The starting design is an antibody Fv modelled against a bacterial DUF433 domain-containing protein, with both chains resting on a surface of helices and loops.

Target sequence: MSKESVIIEHIEITPGVLGGKPCISGHRIAVEYIAEMYLKMGISIEEIAGKYDLPLASVHAAMTYYYDHRQEIDRRTAESRARVEELKRNSPPSPLQEKLRAIRGE

Starting design: VH: QITLKESGPTLVKPTQTLTLTCTFSGFSLSTDRVGVSWIRQPPGKALEWLASITRKDTKFNNPSLKSRLTVTKDTSKNQVVLTMTNMDPVDTATYYCARTRKGPFKLGDFEVWGQGTLVTVSS VL: DIQMTQSPSSLSTSVGDRVTITCRASQGISDSLAWYQQKPGKAPKLLIYAADDLQSGVASRFSGSGSGTDFTFTISSLQPEDVATYFCQQDFGLSVTFGQGTKLEIK

Predicted structure:
Amino acid sequence: MSKESVIIEHIEITPGVLGGKPCISGHRIAVEYIAEMYLKMGISIEEIAGKYDLPLASVHAAMTYYYDHRQEIDRRTAESRARVEELKRNSPPSPLQEKLRAIRGE
Amino acid sequence: QITLKESGPTLVKPTQTLTLTCTFSGFSLSTDRVGVSWIRQPPGKALEWLASITRKDTKFNNPSLKSRLTVTKDTSKNQVVLTMTNMDPVDTATYYCARTRKGPFKLGDFEVWGQGTLVTVSS
Amino acid sequence: DIQMTQSPSSLSTSVGDRVTITCRASQGISDSLAWYQQKPGKAPKLLIYAADDLQSGVASRFSGSGSGTDFTFTISSLQPEDVATYFCQQDFGLSVTFGQGTKLEIK
Repeated sequence: MSKESVIIEHIEITPGVLGGKPCISGHRIAVEYIAEMYLKMGISIEEIAGKYDLPLASVHAAMTYYYDHRQEIDRRTAESRARVEELKRNSPPSPLQEKLRAIRGE
Repeated sequence: QITLKESGPTLVKPTQTLTLTCTFSGFSLSTDRVGVSWIRQPPGKALEWLASITRKDTKFNNPSLKSRLTVTKDTSKNQVVLTMTNMDPVDTATYYCARTRKGPFKLGDFEVWGQGTLVTVSS
Repeated sequence: DIQMTQSPSSLSTSVGDRVTITCRASQGISDSLAWYQQKPGKAPKLLIYAADDLQSGVASRFSGSGSGTDFTFTISSLQPEDVATYFCQQDFGLSVTFGQGTKLEIK
């Protein structure tokens, strides 16, 4: 007989929403962005909840989920960021970017 | 039908305090999951967000102006009030109030705007 | 504070042409980006929210794409009534920041 897990009703994974990242239920707000606001930008849990008109429980659940999956979330974020930076470096300049470079003497 | 309308003085002197009222209809800032915001635009320049207030009375101020700004609401009168202290000629702009889209994801996404009011700050 | 850099500052093109305008955020903002149209003497009009969601009542020739830091606004086939200034707007974190705008004209 397996035990019942009872704390994840606030977090969901929906295929196609932000690439399948864990999100606050019913919102396009990924857990990792809640963690970024709280841990890197210094925005309080109360301010995050107030901004999105969320129950405090949903924001705390996002942080709980983040800490329970921190290594995986941080690894995926670092890989996604590195991939985006590689794509930016390897992208040909747009016609606009070429025009802007000419204006700035680049 | 959702409407917002800005009212208040159109001319203020430097150092005076500006008070603008946004009177709205067609929604409730006590029950609807929306916010009302103040945004200004100097002539020929970009939009600048000033302040927001939500149904739960959560308030957000532009950090570059936050000591000068106060936003409040009176839900019984369907009004949001902006107070901005120590006005200067550089604050000359059209001032708008706007309501966010209903639902989550709300500090921006300004769905409905007032017509705006030009406030001139001069001696 | 999150800065939004919009390109180009102005653009002149022909009816029927594809128009592309870009916004770059100074940090990741997920999909917390909206696009507005503003005609002279009028308040802005919301066209796109959440980077790629079309606002109700907005013509399907308008679209948006991107996430993170780089965002694109497209008019698939320019119409005469699309002459306006276009702004992007972020609302990640505790503040709202607008791009400086792109003035779109017809040749």

All structures and binding effects here are computed, and none has been checked by experiment. Antibody residues carry H: (heavy) or L: (light) and are numbered sequentially along each chain; unprefixed residues belong to the target.

Three basic residues, H:Arg33, H:Arg55 and H:Lys56, form salt bridges with Asp53, while CDR-H3 lies against His27, Ile29, Lys51 and Tyr52. CDR-L3 covers a hydrophobic patch of Tyr33, Met37, Met41 and Ile43, and its backbone hydrogen-bonds to Lys51. Light-chain aspartates pair with Arg28 and Lys88. Each mutant is built on and compared with the current lead, initially this design.

H:R33N/L:F92Y replaces an arginine that holds Asp53 by side chain and backbone, and a phenylalanine lying on Tyr33, Met37 and Met41. Predicted affinity falls sharply, and no reliable pose emerges. A lost charge pair or a hydroxyl in a hydrophobic patch could be responsible, but the two are not separated.

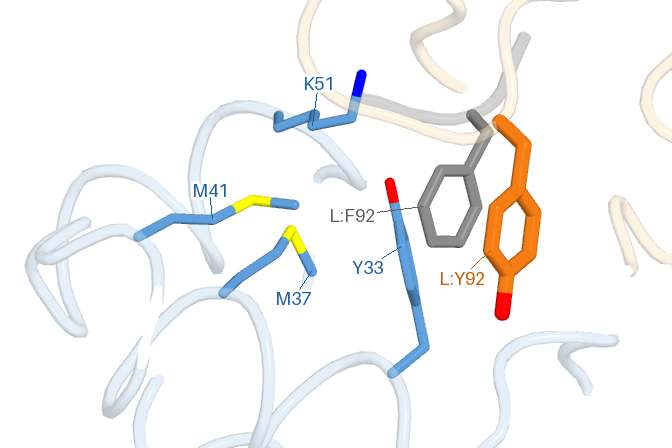
L:F92Y near Tyr33, Met37 and Met41, with the old side chain gray, the new one orange and target residues blue. In every panel, a dashed line is a polar contact in that particular model; the discussion ignores those that don't recur across predictions.

H:R33M exchanges the same partner of Asp53 for a flexible, uncharged side chain. Predicted affinity is essentially unchanged. Methionine only grazes Asp53, but H:Lys56 now packs against that residue, suggesting that neighbors can cover for the arginine. The mutation is not kept.

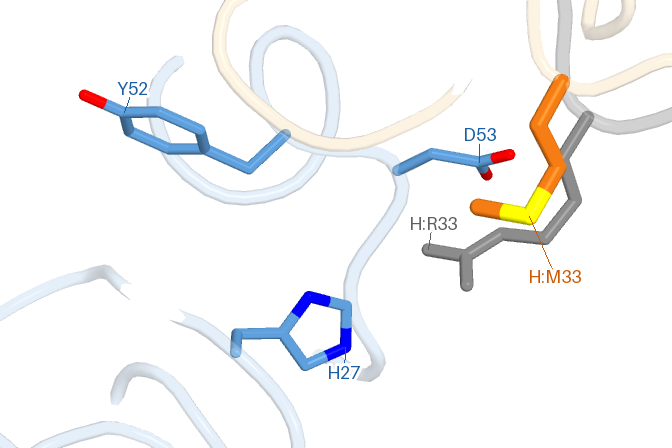
H:R33M beside His27, Tyr52 and Asp53.

H:F60P/L:D52N alters a ring resting on Lys51 and an aspartate paired with Arg28. The combination is computed to be unfavorable, and its placement is uncertain. Proline may distort the CDR-H2 backbone, and asparagine cannot form a salt bridge; either could matter.

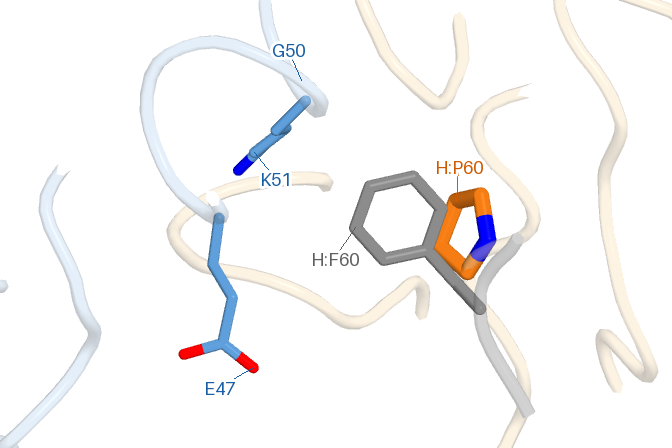
H:F60P with Glu47, Gly50 and Lys51.

H:F60H/L:F92L changes two phenylalanines, the first on Lys51 and the second on Tyr33, Met37 and Met41. The predicted effect is neutral, so the current lead stays. Both replacements keep those contacts, and leucine adds Glu36. The pose shifts, however, breaking the salt bridge from L:Asp31 to Arg28 and bringing the like-charged H:Arg101 near Arg28. Gains and losses may cancel.

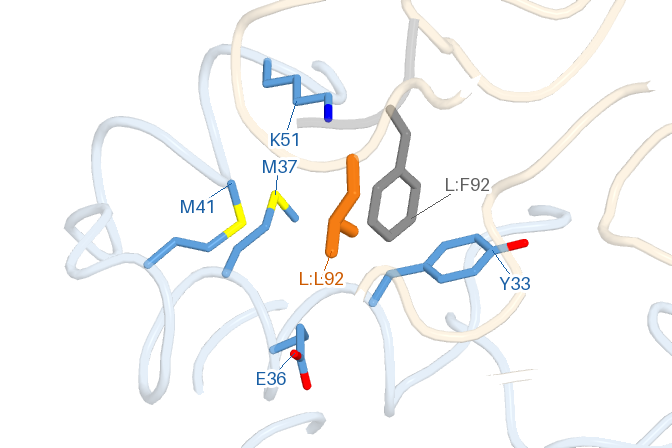
L:F92L among Tyr33, Glu36, Met37 and Met41.

H:F105Y/L:G93Q adds a hydroxyl to the ring touching Ile29 and Tyr52, and a side chain to the glycine whose backbone hydrogen-bonds to Lys51. The modelled interface deteriorates severely, leaving no trustworthy contacts to inspect. Glycine fits spaces and backbone angles that other residues cannot, so its loss is a plausible cause, though tyrosine may contribute.

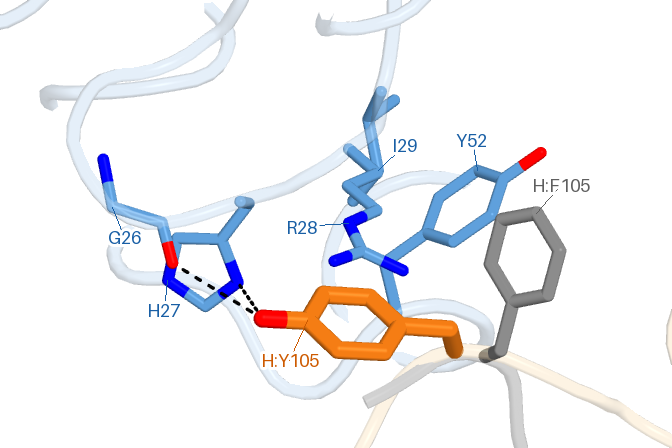
H:F105Y near His27, Arg28, Ile29 and Tyr52.

In H:R55N/L:G93I, an arginine paired with Asp53 becomes neutral, and the glycine at Lys51 becomes a branched hydrophobic residue. The predicted effect is strongly negative, with no dependable pose. Isoleucine may crowd CDR-L3 against the target, but this mutant alone cannot distinguish that from the loss of charge.

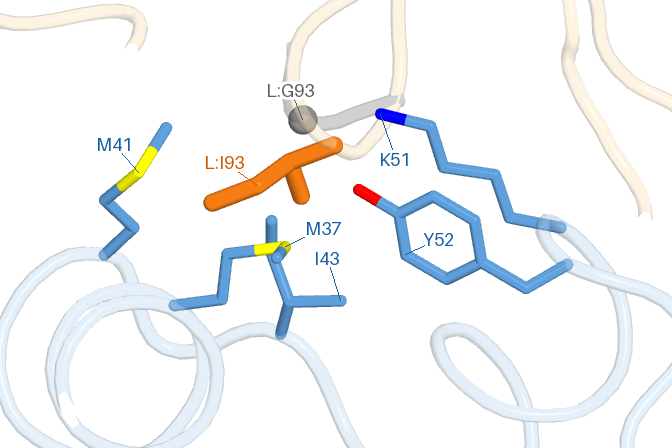
L:G93I laid onto the current lead's pose, near Met37, Met41, Ile43 and Lys51.

L:D31N turns an aspartate paired with Arg28 into its uncharged amide. Predicted affinity holds about level, and the current lead is retained. Asparagine brushes Leu18 and Tyr33, while L:Phe92 gains contact with Glu36. This salt bridge appears dispensable, perhaps because Arg28 has other acidic partners in CDR-L2.

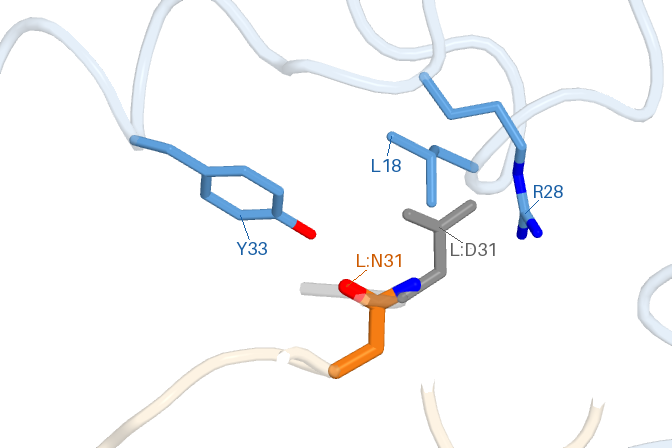
L:D31N with Leu18, Arg28 and Tyr33.

H:R33K/H:F105L keeps a positive charge where arginine meets Asp53 and puts an aliphatic group in place of the ring on Ile29 and Tyr52. There is no appreciable change in predicted affinity, and neither mutation is kept. Lysine scarcely reaches Asp53, whereas leucine sits against Tyr52 and Asp53. An aromatic ring therefore seems unnecessary at H:105.

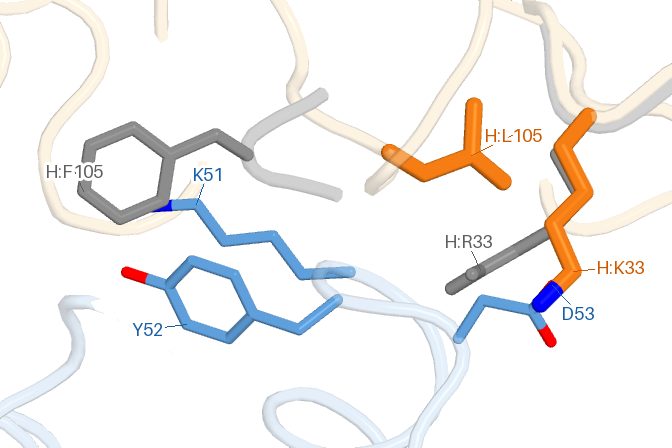
H:R33K/H:F105L near Lys51, Tyr52 and Asp53, with the old binder laid onto the new pose.

H:R33Y/L:Q27V replaces that arginine at Asp53 again, together with a glutamine that lightly touches Glu36 and Met41. Predicted affinity decreases, and the complex cannot be placed with confidence. Since methionine is tolerated at H:33, charge loss alone is a poor explanation; the rigid ring or the valine may fit badly.

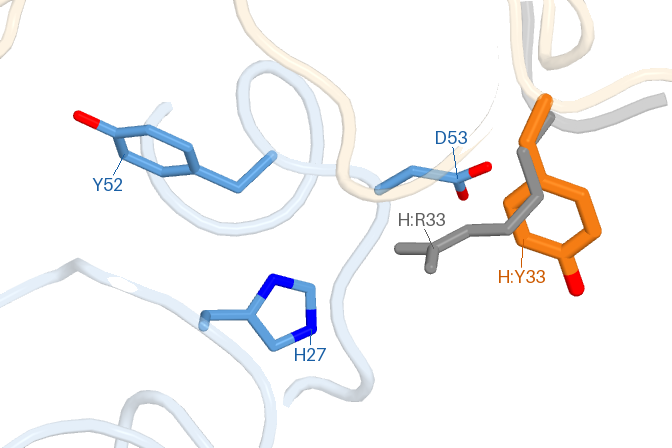
H:R33Y beside His27, Tyr52 and Asp53.

L:G93E changes only the glycine that hydrogen-bonds to Lys51. The mutation is computed to be highly unfavorable and yields no reliable pose. An acid near a lysine looks attractive on paper, but the position probably lacks room for it or needs glycine's backbone freedom.

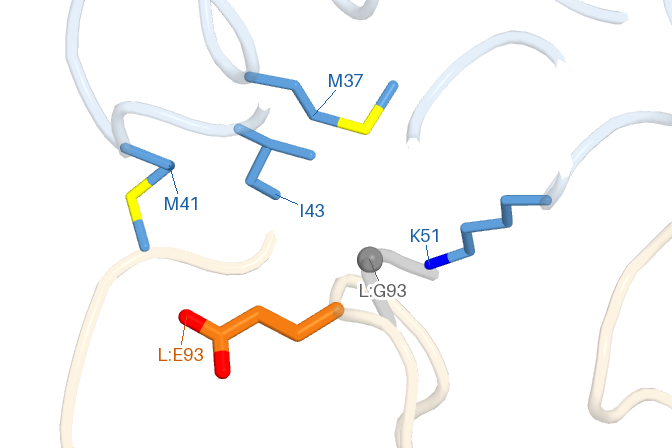
L:G93E among Met37, Met41, Ile43 and Lys51.

L:D53R/L:L94Y reverses a charge at the edge of Arg28 and enlarges the leucine resting on Ile43 and Glu47. Predicted affinity falls steeply. Without a credible pose, repulsion between arginines and crowding by tyrosine both remain possible causes.

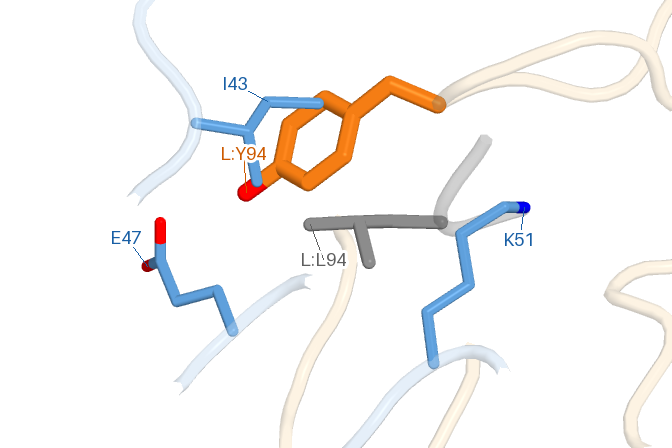
L:L94Y with Ile43, Glu47 and Lys51.

L:L94Y alone isolates the change at Ile43 and Glu47. The modelled interface again deteriorates greatly, and its geometry is uncertain. Tyrosine is thus sufficient for a large loss, probably because the site suits a smaller aliphatic group. The effect of L:D53R remains unknown.

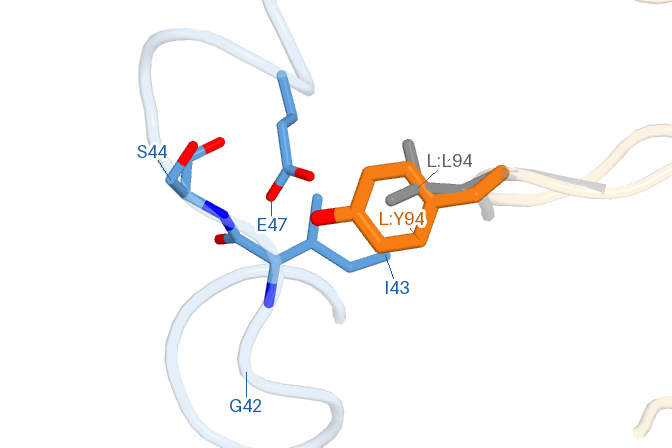
L:L94Y laid onto the current lead's pose, beside Gly42, Ile43, Ser44 and Glu47.

H:T54Q/H:F60T lengthens a residue that skims Gly50 and shrinks the one lying on Lys51. The predicted effect is negative, with no well-defined pose. Mutants carrying proline or threonine at H:60 both lose ground while the one carrying histidine does not, hinting that a flat ring suits the lysine's hydrocarbon stem. Each has a second mutation, however.

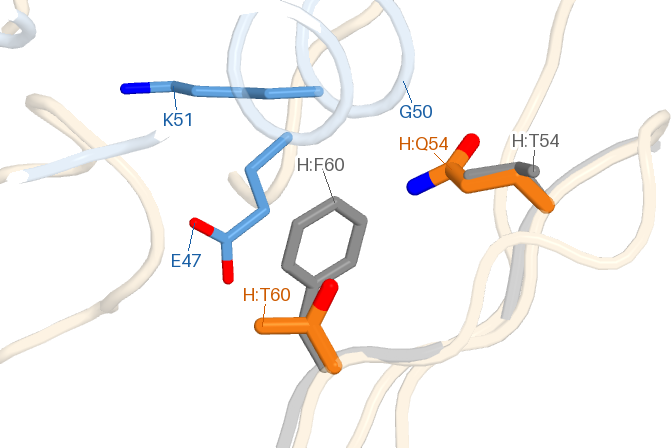
H:T54Q/H:F60T laid onto the current lead's pose, near Glu47, Gly50 and Lys51.

H:R55N, now on its own, removes an arginine that pairs with Asp53. Predicted affinity hardly moves, and the current lead stands. Asparagine makes no steady target contact, while H:Lys56 packs against Asp53. This points to the glycine mutation as the main problem in H:R55N/L:G93I.

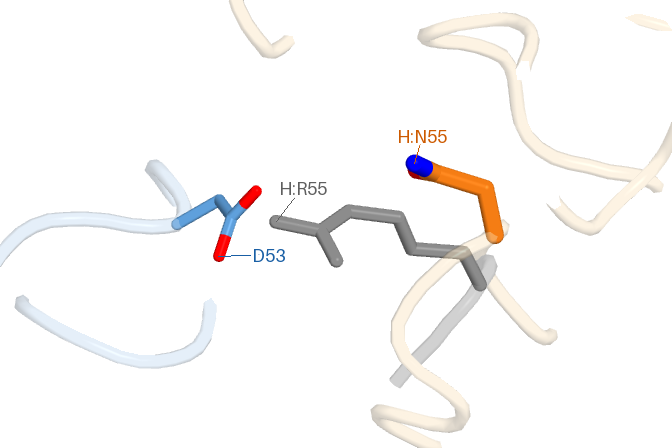
H:R55N beside Asp53.

H:T58S/H:F105M trims a methyl group from the threonine on Gly50 and swaps the ring on Ile29 and Tyr52 for a flexible chain. Predicted affinity rises, and this mutant becomes the current lead. Serine still touches Gly50, and methionine lies against Tyr52 and Asp53. Elsewhere, H:Lys56 gains packing with Asp53, as does L:Asp70 with Lys88. Methionine may follow this surface more closely, but leucine reached the same residues in a mutant with no gain, so the contacts do not settle which mutation helps.

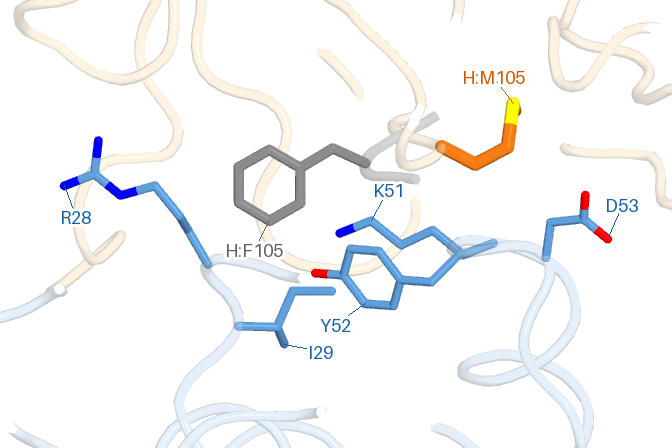
H:F105M with Ile29, Lys51, Tyr52 and Asp53.

On this new background, L:G93M puts an unbranched hydrophobic side chain on the glycine bonded to Lys51. Predicted affinity decreases drastically, and no convincing pose is found. Glutamine, isoleucine, glutamate and methionine all appear here in mutants with large losses, which suggests a constraint of space or backbone shape regardless of polarity.

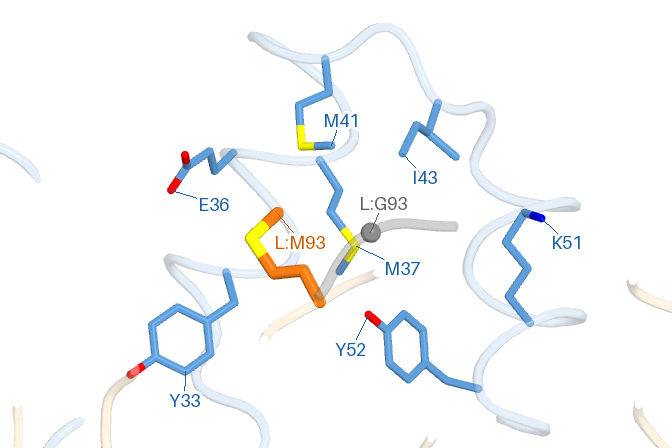
L:G93M among Met37, Met41, Ile43, Lys51 and Tyr52.

H:P104D replaces a CDR-H3 proline that only brushes His27 in the current lead. The modelled interface improves greatly, and the mutation is kept. Aspartate packs against His27 and hydrogen-bonds both to it and to the backbone of Arg28, while H:Leu107 loses contact with Lys51. The carboxylate probably satisfies donors on this target loop that proline's side chain cannot use.

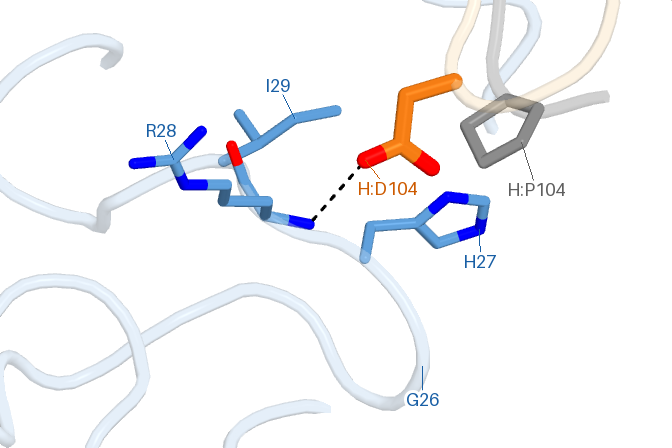
H:P104D beside Gly26, His27, Arg28 and Ile29.

The best design of the series is H:T58S/H:P104D/H:F105M. Its predicted affinity is far above that of the start, though confidence in its modelled interface is only moderate.

Final design: VH: QITLKESGPTLVKPTQTLTLTCTFSGFSLSTDRVGVSWIRQPPGKALEWLASITRKDSKFNNPSLKSRLTVTKDTSKNQVVLTMTNMDPVDTATYYCARTRKGDMKLGDFEVWGQGTLVTVSS VL: DIQMTQSPSSLSTSVGDRVTITCRASQGISDSLAWYQQKPGKAPKLLIYAADDLQSGVASRFSGSGSGTDFTFTISSLQPEDVATYFCQQDFGLSVTFGQGTKLEIK

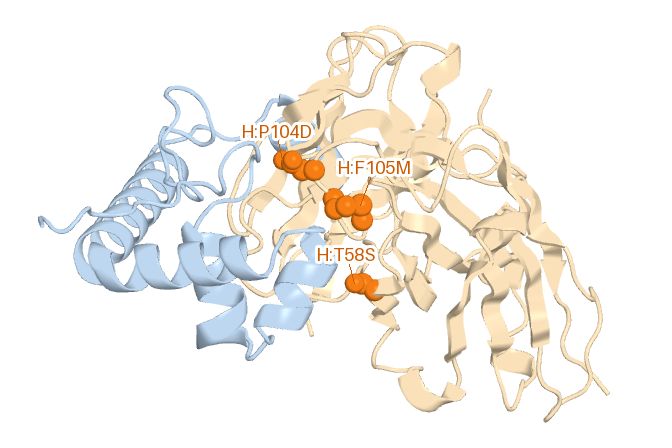
The whole final complex, with the target pale blue, the binder pale orange and side chains that differ from the start as orange spheres.

For this target, the predictions favor a short hydrogen-bond acceptor, aspartate, at H:104 facing His27 and the Arg28 backbone. They also favor flexible methionine at H:105 against Tyr52 and Asp53 together with small serine at H:58 on Gly50, a benefit seen only as a pair. In CDR-L3, they favor glycine at L:93 with its backbone bonded to Lys51, leucine at L:94 on Ile43 and Glu47, and a nonpolar residue at L:92 over Tyr33, Met37 and Met41. A flat ring at H:60 is a more tentative preference.

Basic residues around Asp53 and acidic ones around Arg28 complement the target's charges, although the salt bridge from H:Arg33, H:Arg55 or L:Asp31 can be given up singly at little predicted cost. The clearest things to avoid are a bulky side chain at L:93, whatever its chemistry, and tyrosine at L:94.